Nanobody substitutions against a RelE/ParE family toxin

The target is a RelE/ParE family toxin from a type II toxin-antitoxin system of Bacteroidota. The site combines a strand near its N-terminus with the neighboring helices, where hydrophobic side chains lie among charged ones.

The target sequence: MAYRLQFFDEVIVDIQEAKNWYKEQKDGLEIKFSLAVEIALERITKFPTAYSIRYKNIRLIYTKTFPYVIHYYVDELHQLVVITAIVHRKRHPDTARKRV

The starting nanobody: EVQLLESGGGEVQPGGSLRLSCAASGFTFNSYVMSWYRQAPGKQREWVSTISPSGSTRYAESVKGRFTISRDNAKNTLYLQMSSLRAEDTAVYYCAAYNVNVEPTSDISRLLLGYWGQGTLVTVKP

Every structure and every effect on binding described here comes from a computational prediction, with nothing measured. Numbering runs sequentially along each chain and follows no antibody scheme.

At the start, the binder's CDR3 covers target strand residues R4, L5 and F7 and reaches the helices, while CDR1 and CDR2 meet target D9, I12 and V13. Each round makes substitutions in the incumbent, the best design so far, and they are kept only if the variant outranks it.

Q: What happens with V to G at position 100 and N to R at position 101, both in CDR3?

A: The pair is predicted to diminish binding. Binder V100 makes a backbone hydrogen bond with target F7 and rests against F7 and I12, while N101 only grazes target Q6. The variant cannot be placed reliably on the target, and neither substitution can be blamed alone.

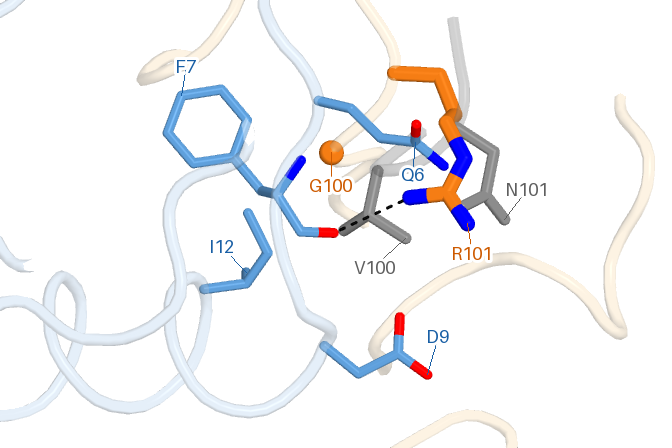
V to G at position 100 and N to R at position 101 near target Q6, F7 and I12, with old side chains gray, new ones orange and target residues blue. Throughout, dashed lines are the polar contacts of just the one model drawn; a bond that most other predictions lack is treated as absent in the text.

Q: How about I to Y at position 108, further along CDR3?

A: It ranks about the same, so isoleucine stays. I108 lies against target L5, E38, L41 and E42. Tyrosine gives up L41 but hydrogen-bonds to target T45, plausibly an even trade.

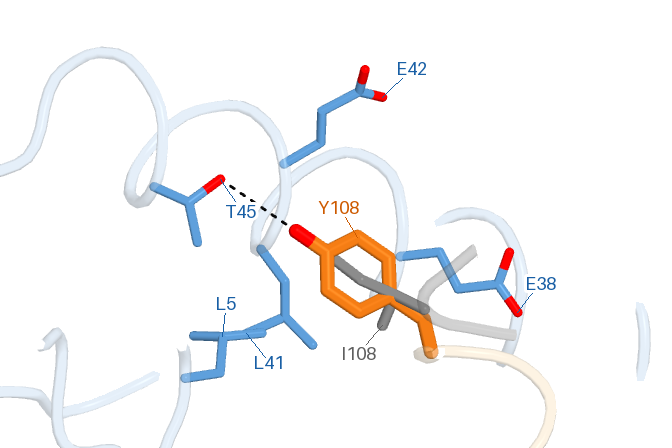
I to Y at position 108, among target L5, E38, L41, E42 and T45.

Q: What does T to P at position 105 do in CDR3?

A: It is predicted to stabilize the complex, and the variant becomes the incumbent. Threonine has no steady contact and proline only brushes target E42, but binder P104 now settles against target Y3 and T45. Proline restricts the backbone, so the benefit may come from shaping the loop.

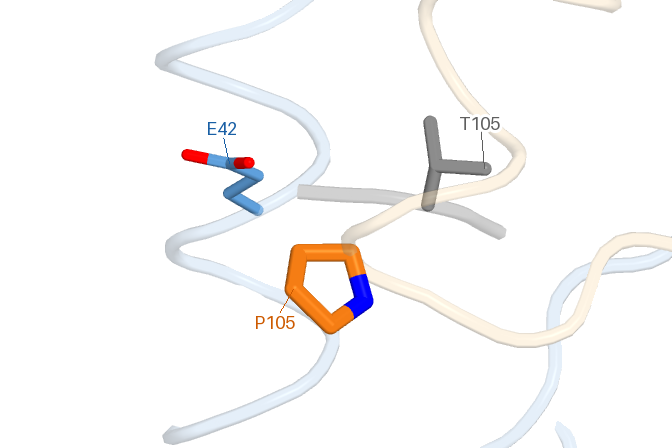
T to P at position 105 near target E42, with the old binder laid onto the new pose.

Q: In CDR2, what follows from S to R at position 52?

A: The variant ranks far lower. Serine sits against target D9, and an arginine might seem a natural partner for that acid, yet no reliable binding arrangement emerges. The long, charged side chain may be hard to accommodate here.

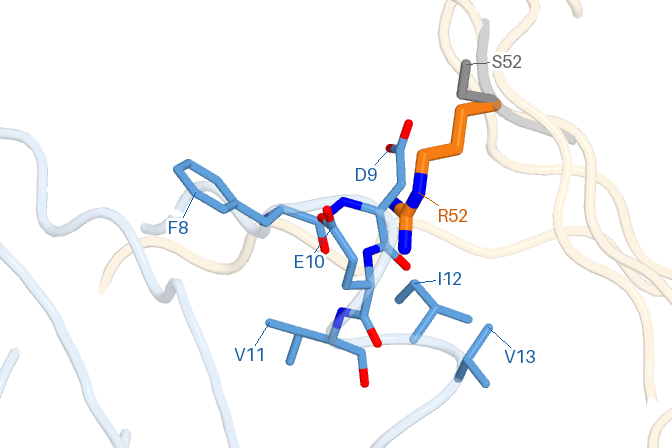
S to R at position 52, laid onto the earlier design's pose near target D9, E10 and V13.

Q: And R to E at position 58, also in CDR2?

A: This is computed to be unfavorable. In the incumbent, R58 leans on target V13. Glutamate holds no steady contact, and binder E103 loses target R4 as well. A shorter, acidic side chain probably suits this spot near target E10 less well.

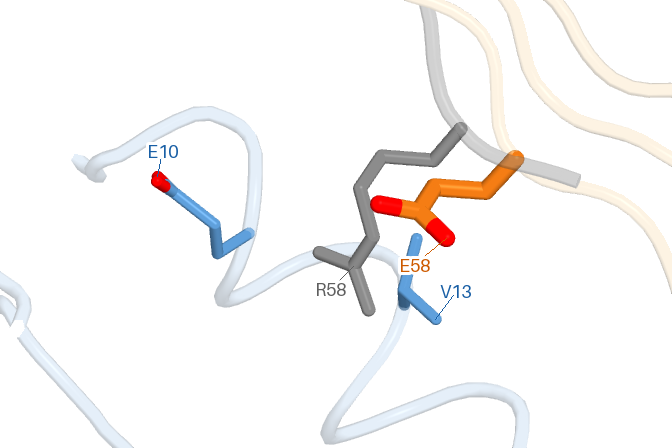
R to E at position 58, beside target E10 and V13.

Q: What comes of V to M at position 100?

A: It is predicted to destabilize the complex greatly. Valine fits against target F7 and I12, whereas the methionine variant has no dependable placement. Both residues are hydrophobic, which suggests that shape matters here.

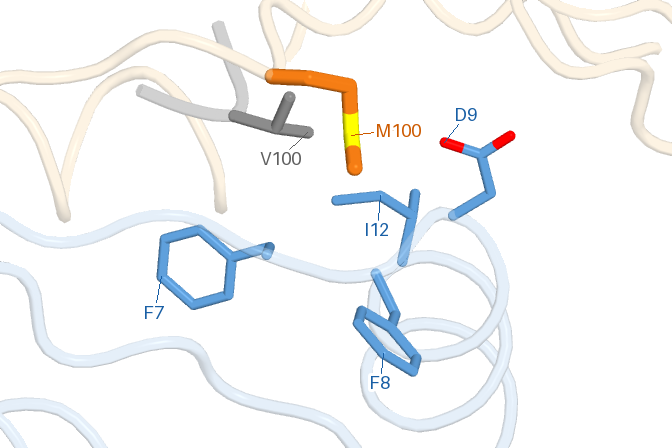
V to M at position 100, near target F7, D9 and I12.

Q: How does P to Y at position 105 fare?

A: It ranks lower. Proline's light touch on target E42 disappears, tyrosine finds no lasting partner, and binder P104 exchanges target T45 for A2. This fits the idea that proline helps position its neighbor in this version of the loop.

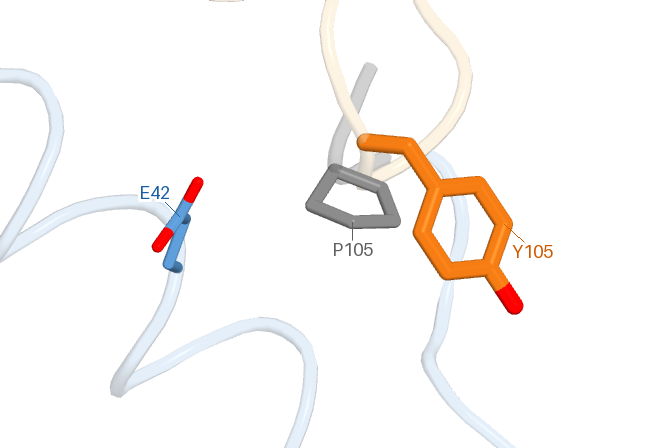
P to Y at position 105, near target E42.

Q: What about V to G at position 100 by itself?

A: Predicted binding is sharply diminished, and the variant cannot be docked with confidence. Glycine leaves no side chain to cover target F7 and I12, and it may also loosen the backbone that bonds to F7.

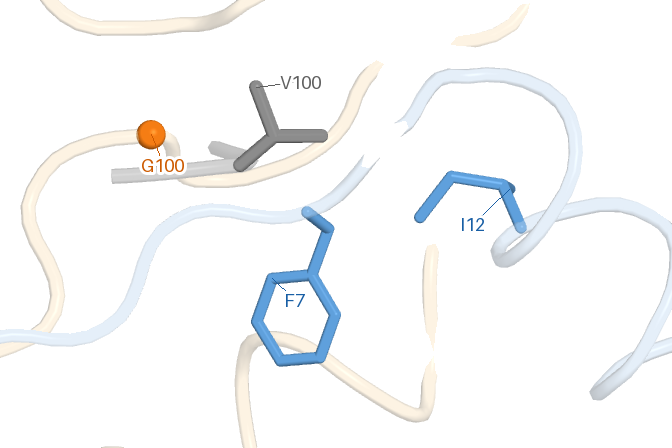
V to G at position 100, beside target F7 and I12.

Q: What is the effect of E to I at position 103, in CDR3?

A: It is predicted to boost binding greatly and is carried forward. Glutamate rests on target R4, whereas isoleucine lies against target L5 and F7 and forms a backbone hydrogen bond with L5. Binder V102 gives up its own bond to L5 and turns to target R4 and Q6. A branched hydrophobic residue that favors extended backbones seems well matched to this strand.

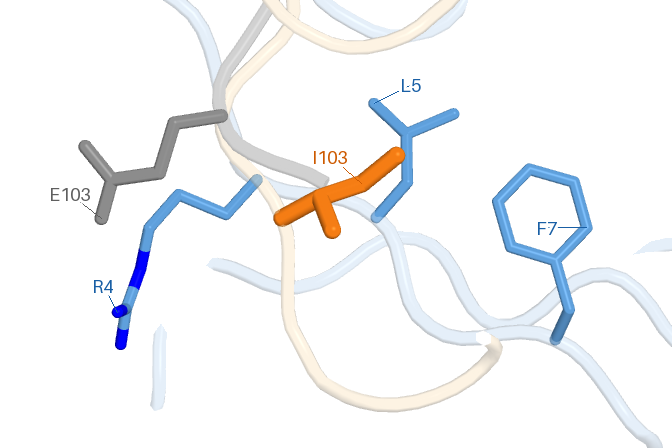
E to I at position 103, along target R4, L5 and F7.

Q: What if CDR3 takes S to N at position 109 and L to N at position 112?

A: The pair is computed to be highly unfavorable. Position 109 skims target E38 either way. L112 contacts target I15 and E38 and has a backbone hydrogen bond to K19, none of which asparagine retains. Losing leucine is the likelier cause, and a new salt bridge from binder R58 to target D14 does not compensate.

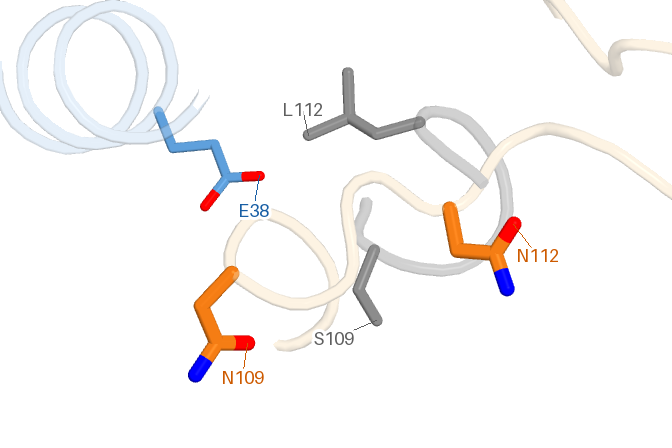
S to N at position 109 and L to N at position 112 near target E38, with the old binder laid onto the new pose.

Q: How about S to K at position 35, in CDR1, with I to L at position 108?

A: Together they rank far lower. S35 hydrogen-bonds to target Q16, and I108 nestles between target L5 and the helix bearing L41. Lysine may crowd the interface, but the variant has no trustworthy pose and the two effects cannot be separated.

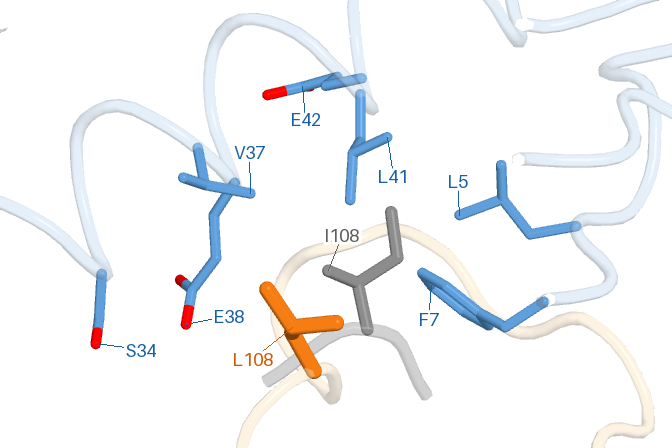
I to L at position 108, among target L5, F7, E38, L41 and E42.

Q: What follows from V to I at position 100 with N to T at position 101?

A: The complex is predicted to be strongly destabilized. Isoleucine keeps valine's contacts and adds target D9, while threonine, like asparagine, hardly reaches target L5 and Q6. Elsewhere, binder W47 loses a hydrogen bond to target Q16 and binder L112 gains target S34. These small shifts do not explain so large a drop.

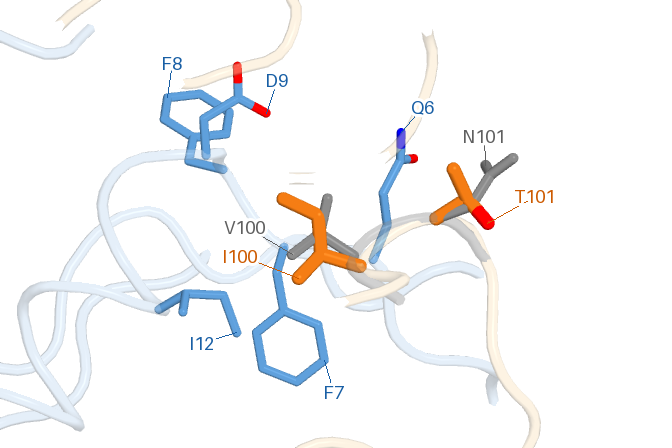
V to I at position 100 and N to T at position 101, near target Q6, F7, D9 and I12.

Q: And V to Q at position 102 with P to Y at position 105?

A: Predicted binding is essentially unchanged, so the incumbent stays. Glutamine keeps target L80 and replaces valine's packing on R4 and Q6 with backbone hydrogen bonds to R4, L5 and Q6. Tyrosine meets target E42 and K46, whereas proline by now lies on Y3 and T45. Gains and losses may cancel.

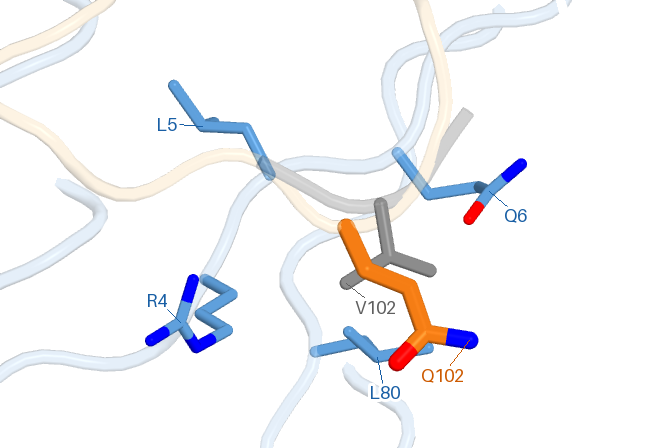
V to Q at position 102, beside target R4, L5, Q6 and L80.

Q: What does S to D at position 52 do?

A: It ranks far lower. The contact with target D9 vanishes and the binder shifts, pulling its V33 off target D9 and I12 and its S35 off Q16. Repulsion between the new aspartate and D9 is a reasonable inference.

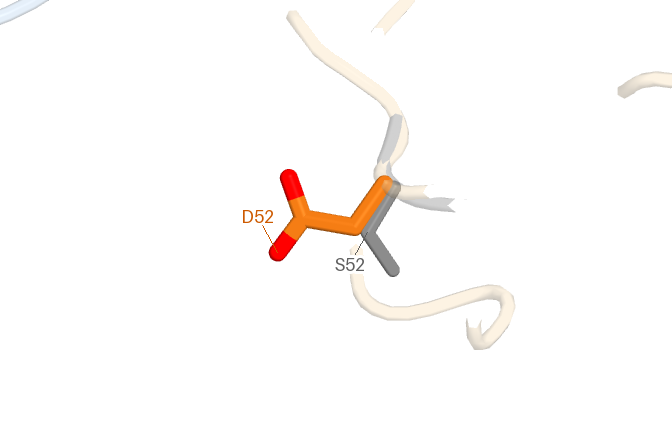
S to D at position 52, with the old binder laid onto the new pose and no target residue close enough to draw.

Q: How does V to F at position 100 fare?

A: It is computed to be very unfavorable. Phenylalanine still touches target I12 but loses both the packing and the backbone bond with F7, and binder Y98 comes away from I12. The ring seems too bulky to let the backbones pair.

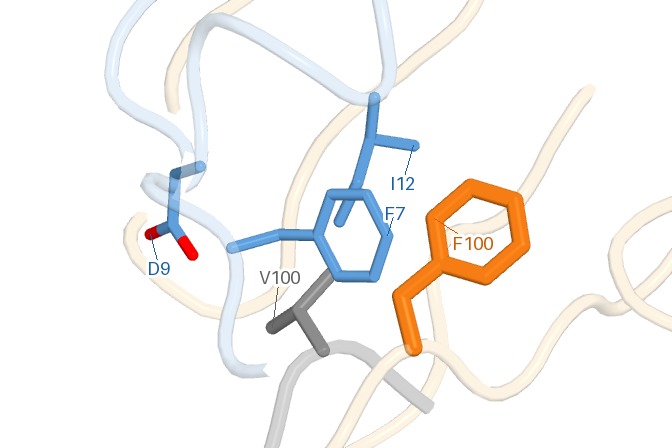
V to F at position 100, near target F7, D9 and I12.

Q: What comes of S to L at position 52 with P to S at position 53?

A: The pair is predicted to stabilize the complex greatly, and both join the incumbent. Leucine keeps the contact with target D9. Where proline merely rests on D9, serine hydrogen-bonds to it through backbone and side chain, and binder Y37 gains a hydrogen bond to target Q16. Serine offers a carboxylate the amide hydrogen and hydroxyl that proline lacks, which may explain the gain, though neither substitution is tested alone.

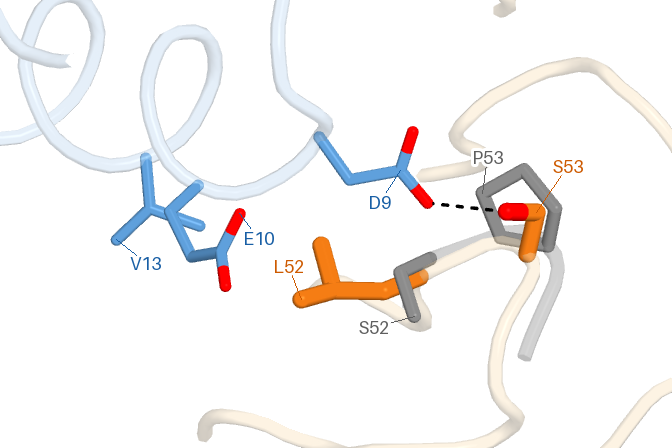
S to L at position 52 and P to S at position 53, beside target D9, E10 and V13.

Q: In CDR1, what about V to T at position 33?

A: It is predicted to diminish binding. Valine touches target D9 and I12, while threonine keeps I12 and hydrogen-bonds to D9. With binder S53 already serving D9, the new bond may not repay the cost of burying a hydroxyl.

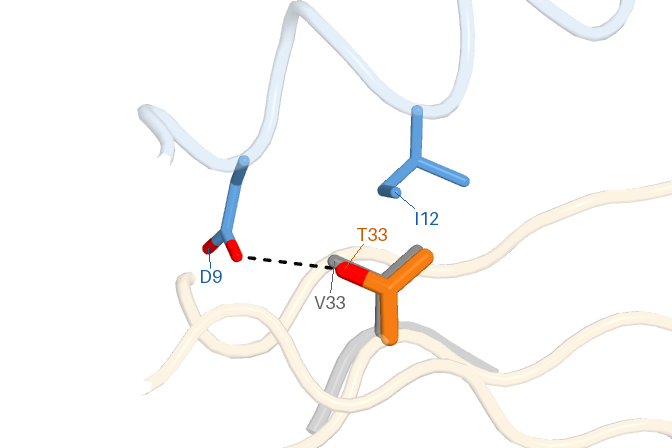
V to T at position 33, beside target D9 and I12.

Q: What happens with P to T at position 105 and I to F at position 108?

A: This variant ranks lower. Threonine loses proline's contacts with target Y3, L5 and T45. Phenylalanine leaves target L5 and E42 for F7, I15 and V37, and binder I103 also stops packing against L5. A looser hold around L5 may be the cost, and either substitution could contribute.

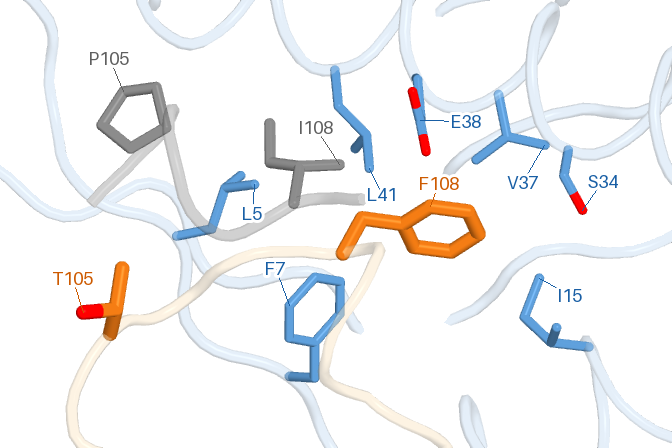
P to T at position 105 and I to F at position 108, with target L5, F7, I15, V37 and L41.

Q: And L to I at position 52 with Y to H at position 98, in CDR3?

A: The combination is computed to be unfavorable. Isoleucine keeps target D9 and adds E10, and histidine, like tyrosine, sits on target I12. Further off, binder W47 gains contacts, but hydrogen bonds from binder Q44 to target D27 and from binder L112 to target K19 are lost. The local contacts offer no clear explanation.

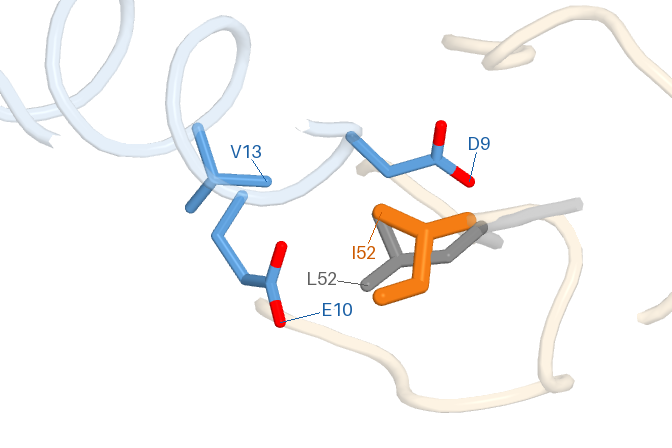
L to I at position 52, near target D9, E10 and V13.

The best design overall is the incumbent carrying S to L at position 52, P to S at position 53, E to I at position 103 and T to P at position 105. It ranks far higher than the start, and its interface is predicted with confidence.

Its sequence: EVQLLESGGGEVQPGGSLRLSCAASGFTFNSYVMSWYRQAPGKQREWVSTILSSGSTRYAESVKGRFTISRDNAKNTLYLQMSSLRAEDTAVYYCAAYNVNVIPPSDISRLLLGYWGQGTLVTVKP

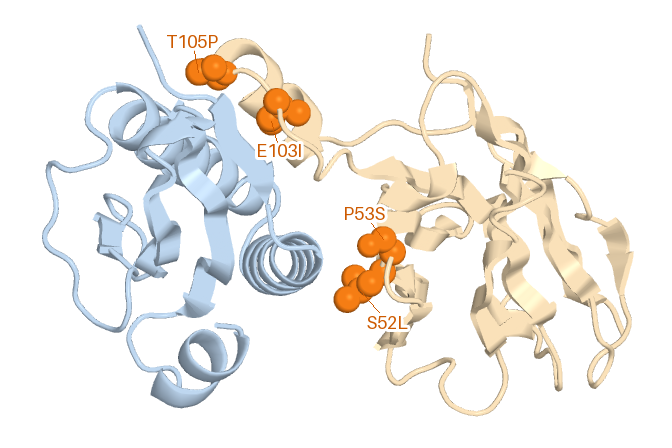
The whole final complex, with the target pale blue, the binder pale orange and the side chains that differ from the start as orange spheres.

What, then, does this target want from a binder? Along its strand, the predictions favor a hydrophobic CDR3: isoleucine at 103 against target L5 and F7, proline at 105 by Y3 and T45, and valine at 100 against F7 and I12. Toward the helices they favor isoleucine at 108, where tyrosine is tolerated, and probably leucine at 112. Around target D9 they favor leucine at 52 paired with serine at 53, alongside valine at 33. Binder R58 covers target V13, and binder S35, Y37 and T50 supply hydrogen bonds to target Q16.

The predictions argue against a smaller or larger side chain at 100, a charged residue at 52, glutamate at 58, and polar replacements at 33 and probably 112. They also caution that an added hydrogen bond or salt bridge need not help when existing packing is given up for it.